Student: An exposed tyrosine sits amid the strands of our target, the ribosomal processing cysteine protease Prp from Eubacteriales. What suits that surface?

The target: MTHITFFKNSEKEITGFYSAGHAGYAESGSDIICSAISVLTINTINSIEAFTDDKFDVSVNEDEGIVIFKMAMPVSPETSILLKSYELGVSSVAEDNPKYLSISVKEV

The starting 90-residue minibinder: SSERKDSAEFFKAVIEHIEYEFKNGEDIKIALKQVKFSEKFLEENEDEFDDEDDYENLKEAFEILREALESGGKNIEEAFKKIRKILKKV

Backbone model:
Amino acid sequence: MTHITFFKNSEKEITGFYSAGHAGYAESGSDIICSAISVLTINTINSIEAFTDDKFDVSVNEDEGIVIFKMAMPVSPETSILLKSYELGVSSVAEDNPKYLSISVKEV
Amino acid sequence: SSERKDSAEFFKAVIEHIEYEFKNGEDIKIALKQVKFSEKFLEENEDEFDDEDDYENLKEAFEILREALESGGKNIEEAFKKIRKILKKV
Repeated sequence: MTHITFFKNSEKEITGFYSAGHAGYAESGSDIICSAISVLTINTINSIEAFTDDKFDVSVNEDEGIVIFKMAMPVSPETSILLKSYELGVSSVAEDNPKYLSISVKEV
Repeated sequence: SSERKDSAEFFKAVIEHIEYEFKNGEDIKIALKQVKFSEKFLEENEDEFDDEDDYENLKEAFEILREALESGGKNIEEAFKKIRKILKKV
């Protein structure tokens, strides 16, 4: 099961996220869900890098299924939309697949 | 929100999240991997801290959690209490 926590500041902007799970330990029937989560995550990070000048820190451990993403500066409007799109996408996956993905929000 | 505290608040939230998941039934081996990975990320982000005491306190908090998990969860409740005291300083 994958758990994604979105970290939001007092203005409700997403400033980071933490993803951890058993993508490498999942039964064969869950491979599609793990792949969808991974594509959404990587596409979001790549889009922020490609389309904005925002600075961020990211670390990925594919073997352990861990991703940590943290903004290194105030979030631009463009990055805010990209992170909201990511949240929407993984929330839709979680709604349809509650055994495989859960989403949490924590205020920082 | 203060820019000077953004990194400290982020890592405080990360360790609290790992504690919460473990208290709610996350596997101890998974929790340990999360702590170790997060410790490494914290060390890679030392230069993002305006207050070095915040960095050192967070580093100590992660170390306490890691060691408790490495011991098979022995004294985990005592570790949680120590971590709460440290995070109040952050």

Tutor: Every structure and binding effect here is a prediction, not an experimental finding. The binder lays two helices across the target's sheet, which displays your tyrosine, Tyr18, along with Phe7, Ile66 and Ile68. From here on, residues belong to the binder unless I assign them to the target.

Student: In the first trial, does binding rise after E3R and E16P?

Tutor: No, predicted binding falls, and no reliable pose emerges. In helix 1, Glu3 only grazes target Pro74, but Glu16 forms a salt bridge with target Lys106. Proline removes that charge and may distort the helix.

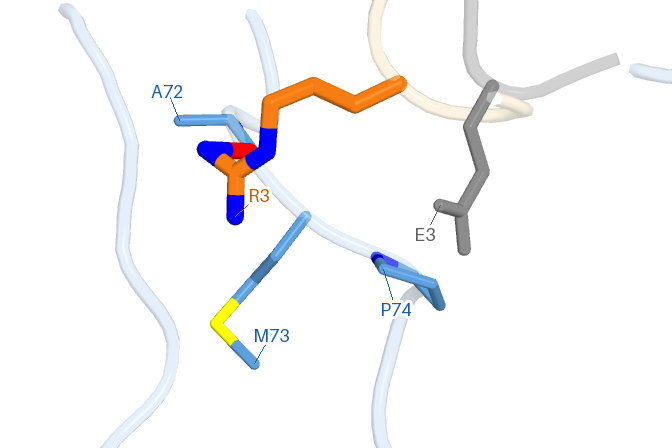
E3R near target Ala72, Met73 and Pro74, with the old side chain gray, the new one orange and target residues blue. Each close-up shows one of several predicted models, with close polar atoms joined by dashes; the text counts only contacts that most of the models share.

Student: Is S7N with N45F an upgrade?

Tutor: Yes, a predicted upgrade. Ser7 hardly reaches target Lys70, whereas Asn7 hydrogen-bonds to it. On helix 2, Phe45 keeps the contact with target Asp57 and adds Lys70, perhaps using the lysine's hydrocarbon stem. This becomes the working design.

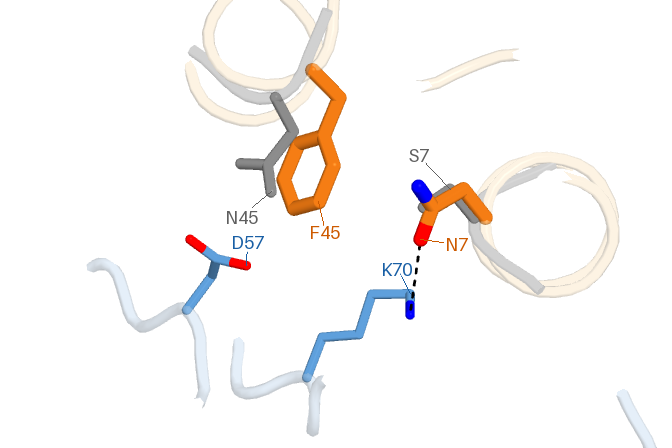
N45F and S7N with target Asp57 and Lys70.

Student: Would a variant with Q34I and F45N lose grip?

Tutor: Yes, its modelled grip would loosen, leaving its placement uncertain. It gives up the new ring and replaces Gln34, which rests against target Ala20. Either swap could be responsible.

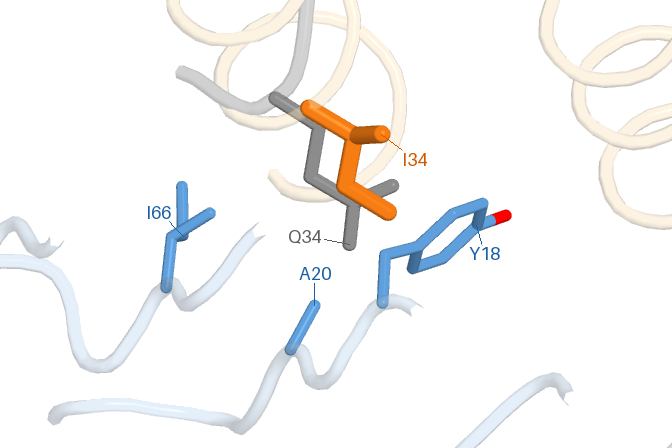
Q34I with target Tyr18, Ala20 and Ile66.

Student: Do I30S and F41N compromise recognition?

Tutor: No, predicted recognition is about the same. Ser30 loses isoleucine's contact with target His22. Asn41 covers less than the ring but still meets target Ile68 and hydrogen-bonds to target Ser59, which may compensate. Neither swap is kept.

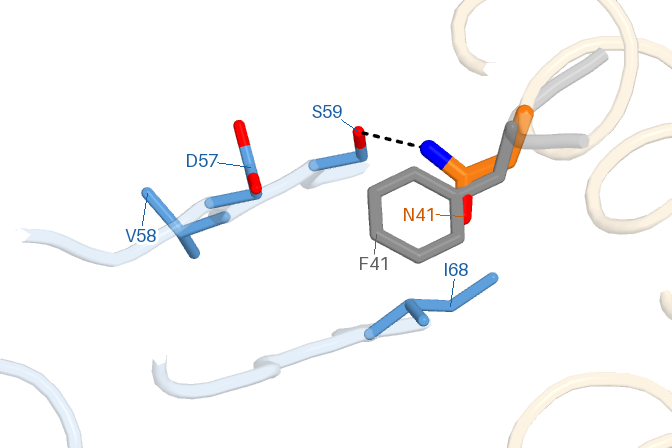
F41N with target Asp57, Ser59 and Ile68.

Student: With E3V, I18L, F37S and F41N, is binding tightened or loosened?

Tutor: Greatly loosened, by the look of the prediction, with no dependable pose. Helix 2 loses two rings that cover the target's Ser59, Ile68 and their neighbours. Stripping both may be too much, though the helix 1 swaps could contribute.

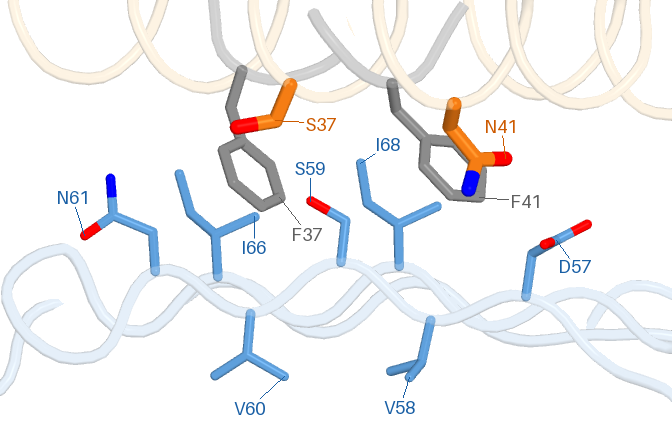
F37S and F41N with target Ser59, Asn61, Ile66 and Ile68.

Student: Does binding rise after A13L, H17F, E21S and K33F?

Tutor: No, computed binding falls sharply, and the binder cannot be placed with confidence. Phenylalanines cannot reproduce His17's hydrogen bond to target Thr5 or Lys33's salt bridge to target Glu64. Leu13 also adds bulk by target Phe7, while Ser21 shortens the reach toward target His3.

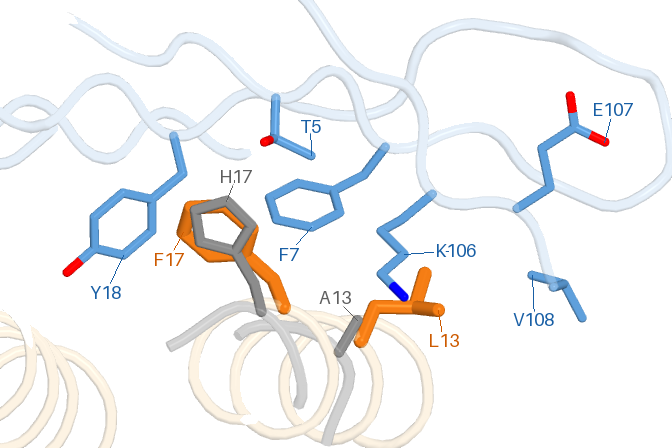
H17F and A13L with target Thr5, Phe7, Tyr18 and Lys106.

Student: Is the combination of F10M, A13E, Q34I and F37H an upgrade?

Tutor: No, a predicted downgrade, without a trustworthy pose. Phe10 and Ala13 normally lie against target Phe7, and Phe37 against the target's Ile66 and Ile68. Bringing charge and polarity onto that greasy patch is plausibly costly.

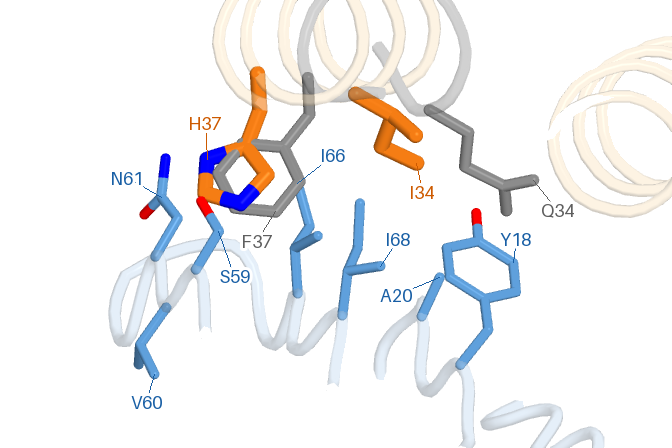
F37H and Q34I with target Tyr18, Ala20, Ile66 and Ile68.

Student: Would E9L with E21N cost the binder grip?

Tutor: Yes, its grip is expected to loosen. Glu9 touches target Val108 and Glu21 target His3, at opposite edges of the site. The variant's pose is unresolved, and those modest contacts don't explain the drop.

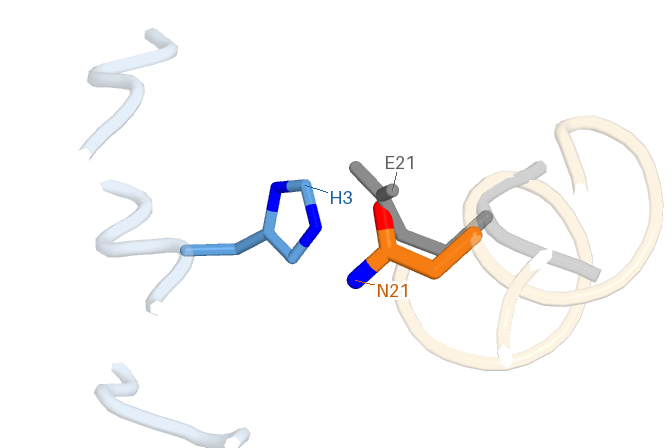
E21N with target His3.

Student: Do A13W and E26D compromise recognition?

Tutor: Yes, modelled recognition suffers. Trp13 keeps alanine's contacts with the target's Phe7 and Lys106 and adds its Thr5 and Tyr18, but Glu16's salt bridge to that lysine disappears. The large ring may disturb its neighbours. Asp26, in a loop, merely brushes target His22.

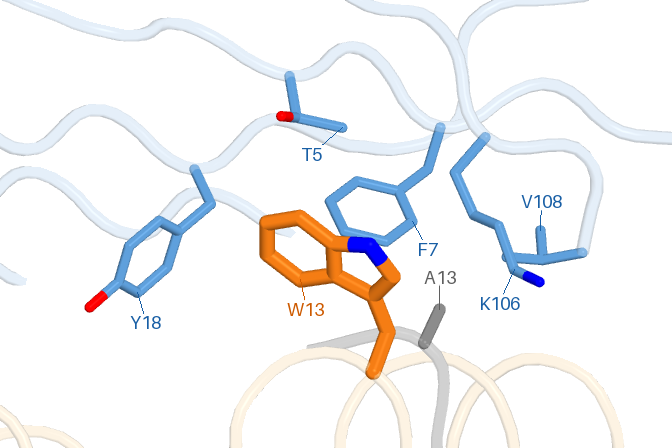
A13W with target Thr5, Phe7, Tyr18 and Lys106.

Student: With E3F and N7E, is binding tightened or loosened?

Tutor: Loosened, the prediction suggests. The swaps replace Glu3, beside target Ala72, and Asn7, hydrogen-bonded to target Lys70. Glutamate might seem a natural partner for that lysine, but no convincing pose supports the pairing.

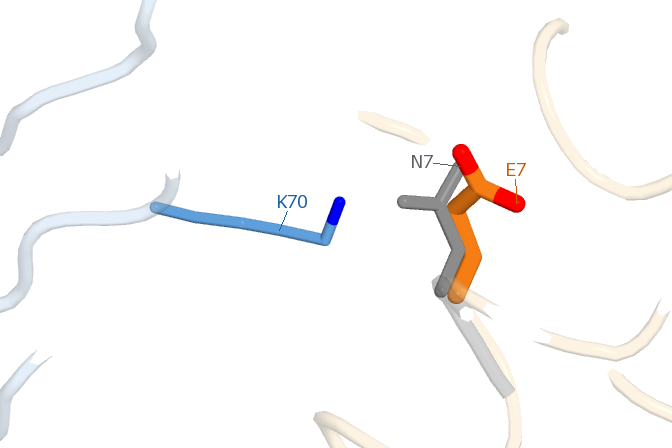
N7E with target Lys70.

Student: Does binding rise after Q34L and E48R?

Tutor: Yes, predicted binding rises substantially. Where Gln34 meets only target Ala20, Leu34 nestles among the target's Tyr18, Ala20 and Ile66, a good match for a nonpolar side chain. In the loop after helix 2, Glu48 has no steady partner, while Arg48 forms a salt bridge with target Asp57. Both may help, and both join the working design.

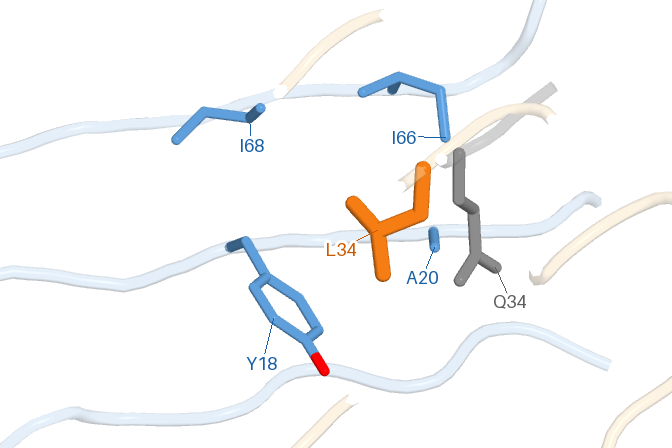
Q34L with target Tyr18, Ala20, Ile66 and Ile68.

Student: Is L34Y with F37L an upgrade?

Tutor: No, a large computed downgrade. Tyr34 keeps leucine's partners, and Leu37 shifts from the target's Glu64 toward its Ser59, Val60 and Ile68. However, Glu21 loses a hydrogen bond to target Tyr18, and His17 and Ile30 also lose contacts. Perhaps the larger tyrosine unseats the helices.

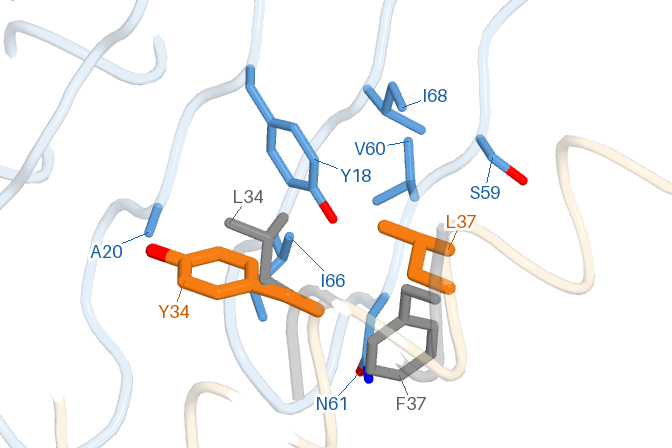
F37L and L34Y with target Tyr18, Ala20, Asn61 and Ile66.

Student: Would a variant with D6R, H17A, K33R and N75D lose grip?

Tutor: No, its predicted grip would tighten. Ala17 exchanges histidine's hydrogen bond to target Thr5 for contact with the target's Phe7 and Tyr18 rings. Arg33 trades a salt bridge for hydrogen bonds to the target backbone at Gly21 and Glu64, something its forked, donor-rich tip suits. Position 6 still touches target Met73, Asp75 has no steady contact, and Glu3 gains a salt bridge to target Lys70. All four swaps carry forward, with no way to apportion credit.

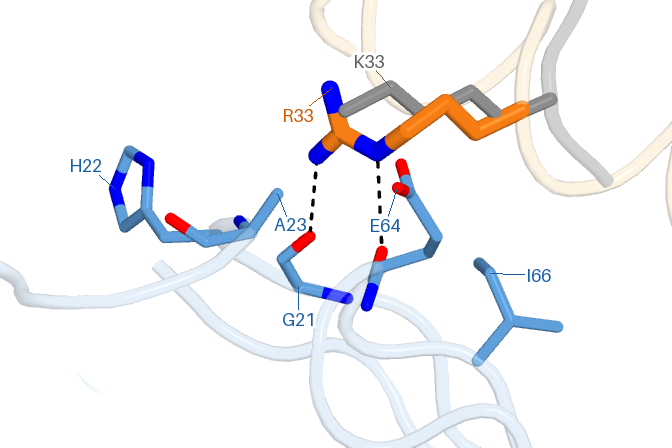
K33R with target Gly21, Ala23, Glu64 and Ile66.

Student: Do E3T, R6Q, F10W and L34W compromise recognition?

Tutor: Yes, severely, in the model. Trp10 and Trp34 both lose target Ile68, and Trp34 also leaves the target's Ala20 and Ile66, suggesting that tryptophan is too bulky here. Thr3 drops the salt bridge to target Lys70, although Gln6 gains a hydrogen bond to it.

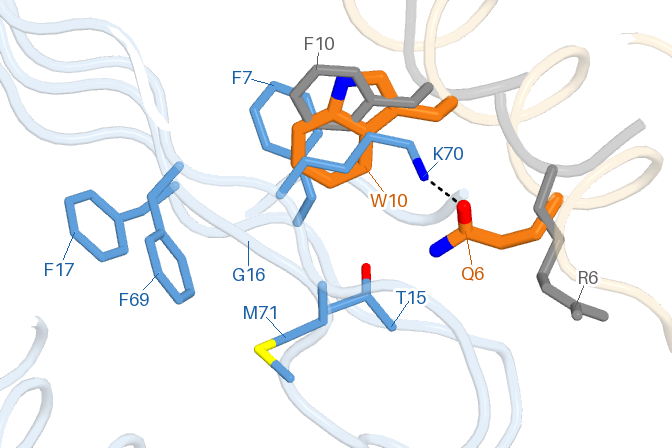
F10W and R6Q with target Phe7 and Lys70.

Student: With F41I and R48I, is binding tightened or loosened?

Tutor: Much loosened, going by the prediction, and no pose is credible. Phe41 spans the target from Asp57 through Ser59 across to Ile68 and Lys70, which isoleucine may not manage. Since an earlier trial tolerates asparagine there, losing Arg48's salt bridge could matter as much or more.

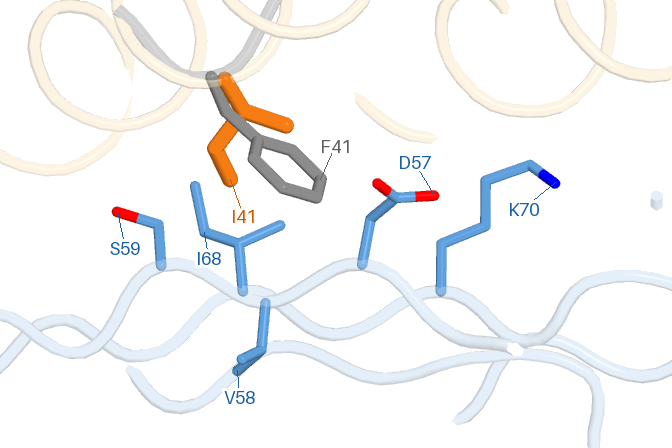
F41I, laid onto the earlier design's pose, with target Asp57, Ser59, Ile68 and Lys70.

Student: Does binding rise after E3S and F41Y?

Tutor: No, modelled binding falls steeply. Tyr41 hydrogen-bonds to the target's Val58 backbone but leaves its Asp57 and Lys70. Ser3 loses both the salt bridge to target Lys70 and a hydrogen bond to the target's Met73 backbone. The new bond apparently cannot repay those losses.

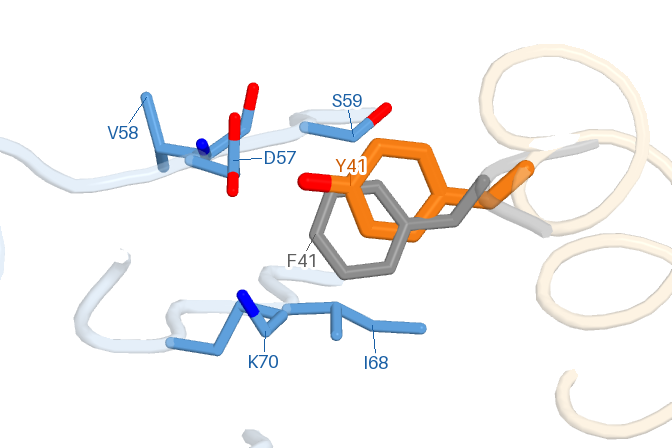
F41Y with target Asp57, Val58, Ser59, Ile68 and Lys70.

Student: Are A17K, E21T, I30M and F37A together an upgrade?

Tutor: No, more of a predicted sidegrade, so they are not kept. Thr21 loses hydrogen bonds to the target's Thr5 and Tyr18, Ala37 retains only target Ile66, and Met30 keeps isoleucine's contacts. Lys17 reaches further and hydrogen-bonds to target Ser104, possibly offsetting the losses.

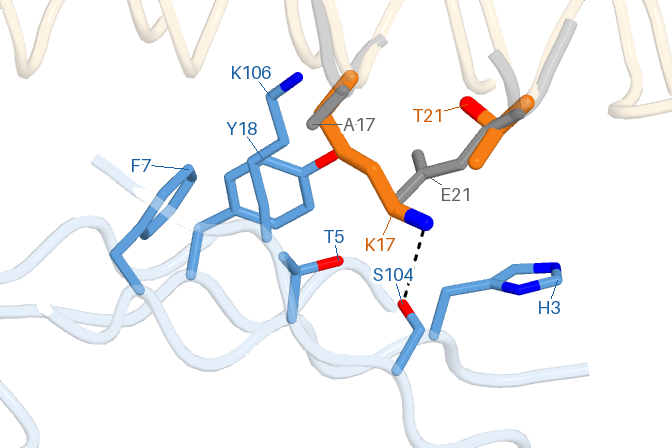
A17K and E21T with target Thr5, Tyr18, Ser104 and Lys106.

Student: Which design comes out best overall?

Tutor: The one carrying D6R, S7N, H17A, K33R, Q34L, N45F, E48R and N75D, which is predicted to bind far better than the start.

Its sequence: SSERKRNAEFFKAVIEAIEYEFKNGEDIKIALRLVKFSEKFLEEFEDRFDDEDDYENLKEAFEILREALESGGKDIEEAFKKIRKILKKV

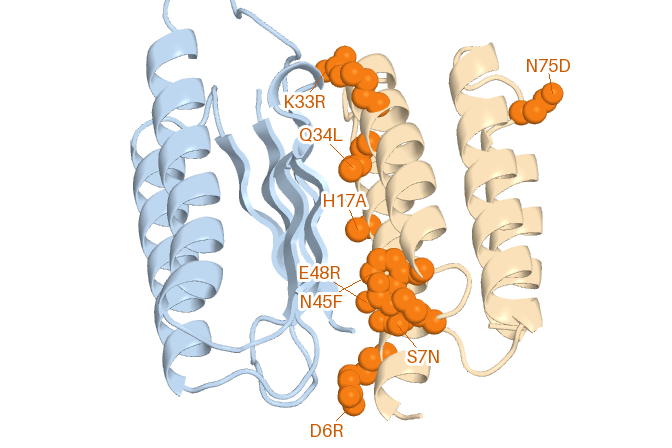
The final complex, with the target pale blue, the binder pale orange and side chains that differ from the start as orange spheres.

Student: So what does this target want from a binder?

Tutor: The predictions favor a closely fitted nonpolar centre. Phe10, Val14, small alanines at 13 and 17, Leu34 and Phe41 cover the target's Phe7, Tyr18, Ile66 and Ile68, with Phe45 extending the patch. Around it they favor matched polar partners: Glu3 and Asn7 for target Lys70, Glu16 for target Lys106, Glu21 for the target's Thr5 and Tyr18, Arg33 for the target backbone, and Arg48 for target Asp57.

Because the swaps come in groups, the warnings are inferences. Positions 37 and 41 each accept a smaller residue in one combination, but losing both rings looks risky. The predictions argue against tryptophan at 10 or 13, large aromatics at 34, proline within helix 1, and giving up the salt bridges at 3, 16 and 48.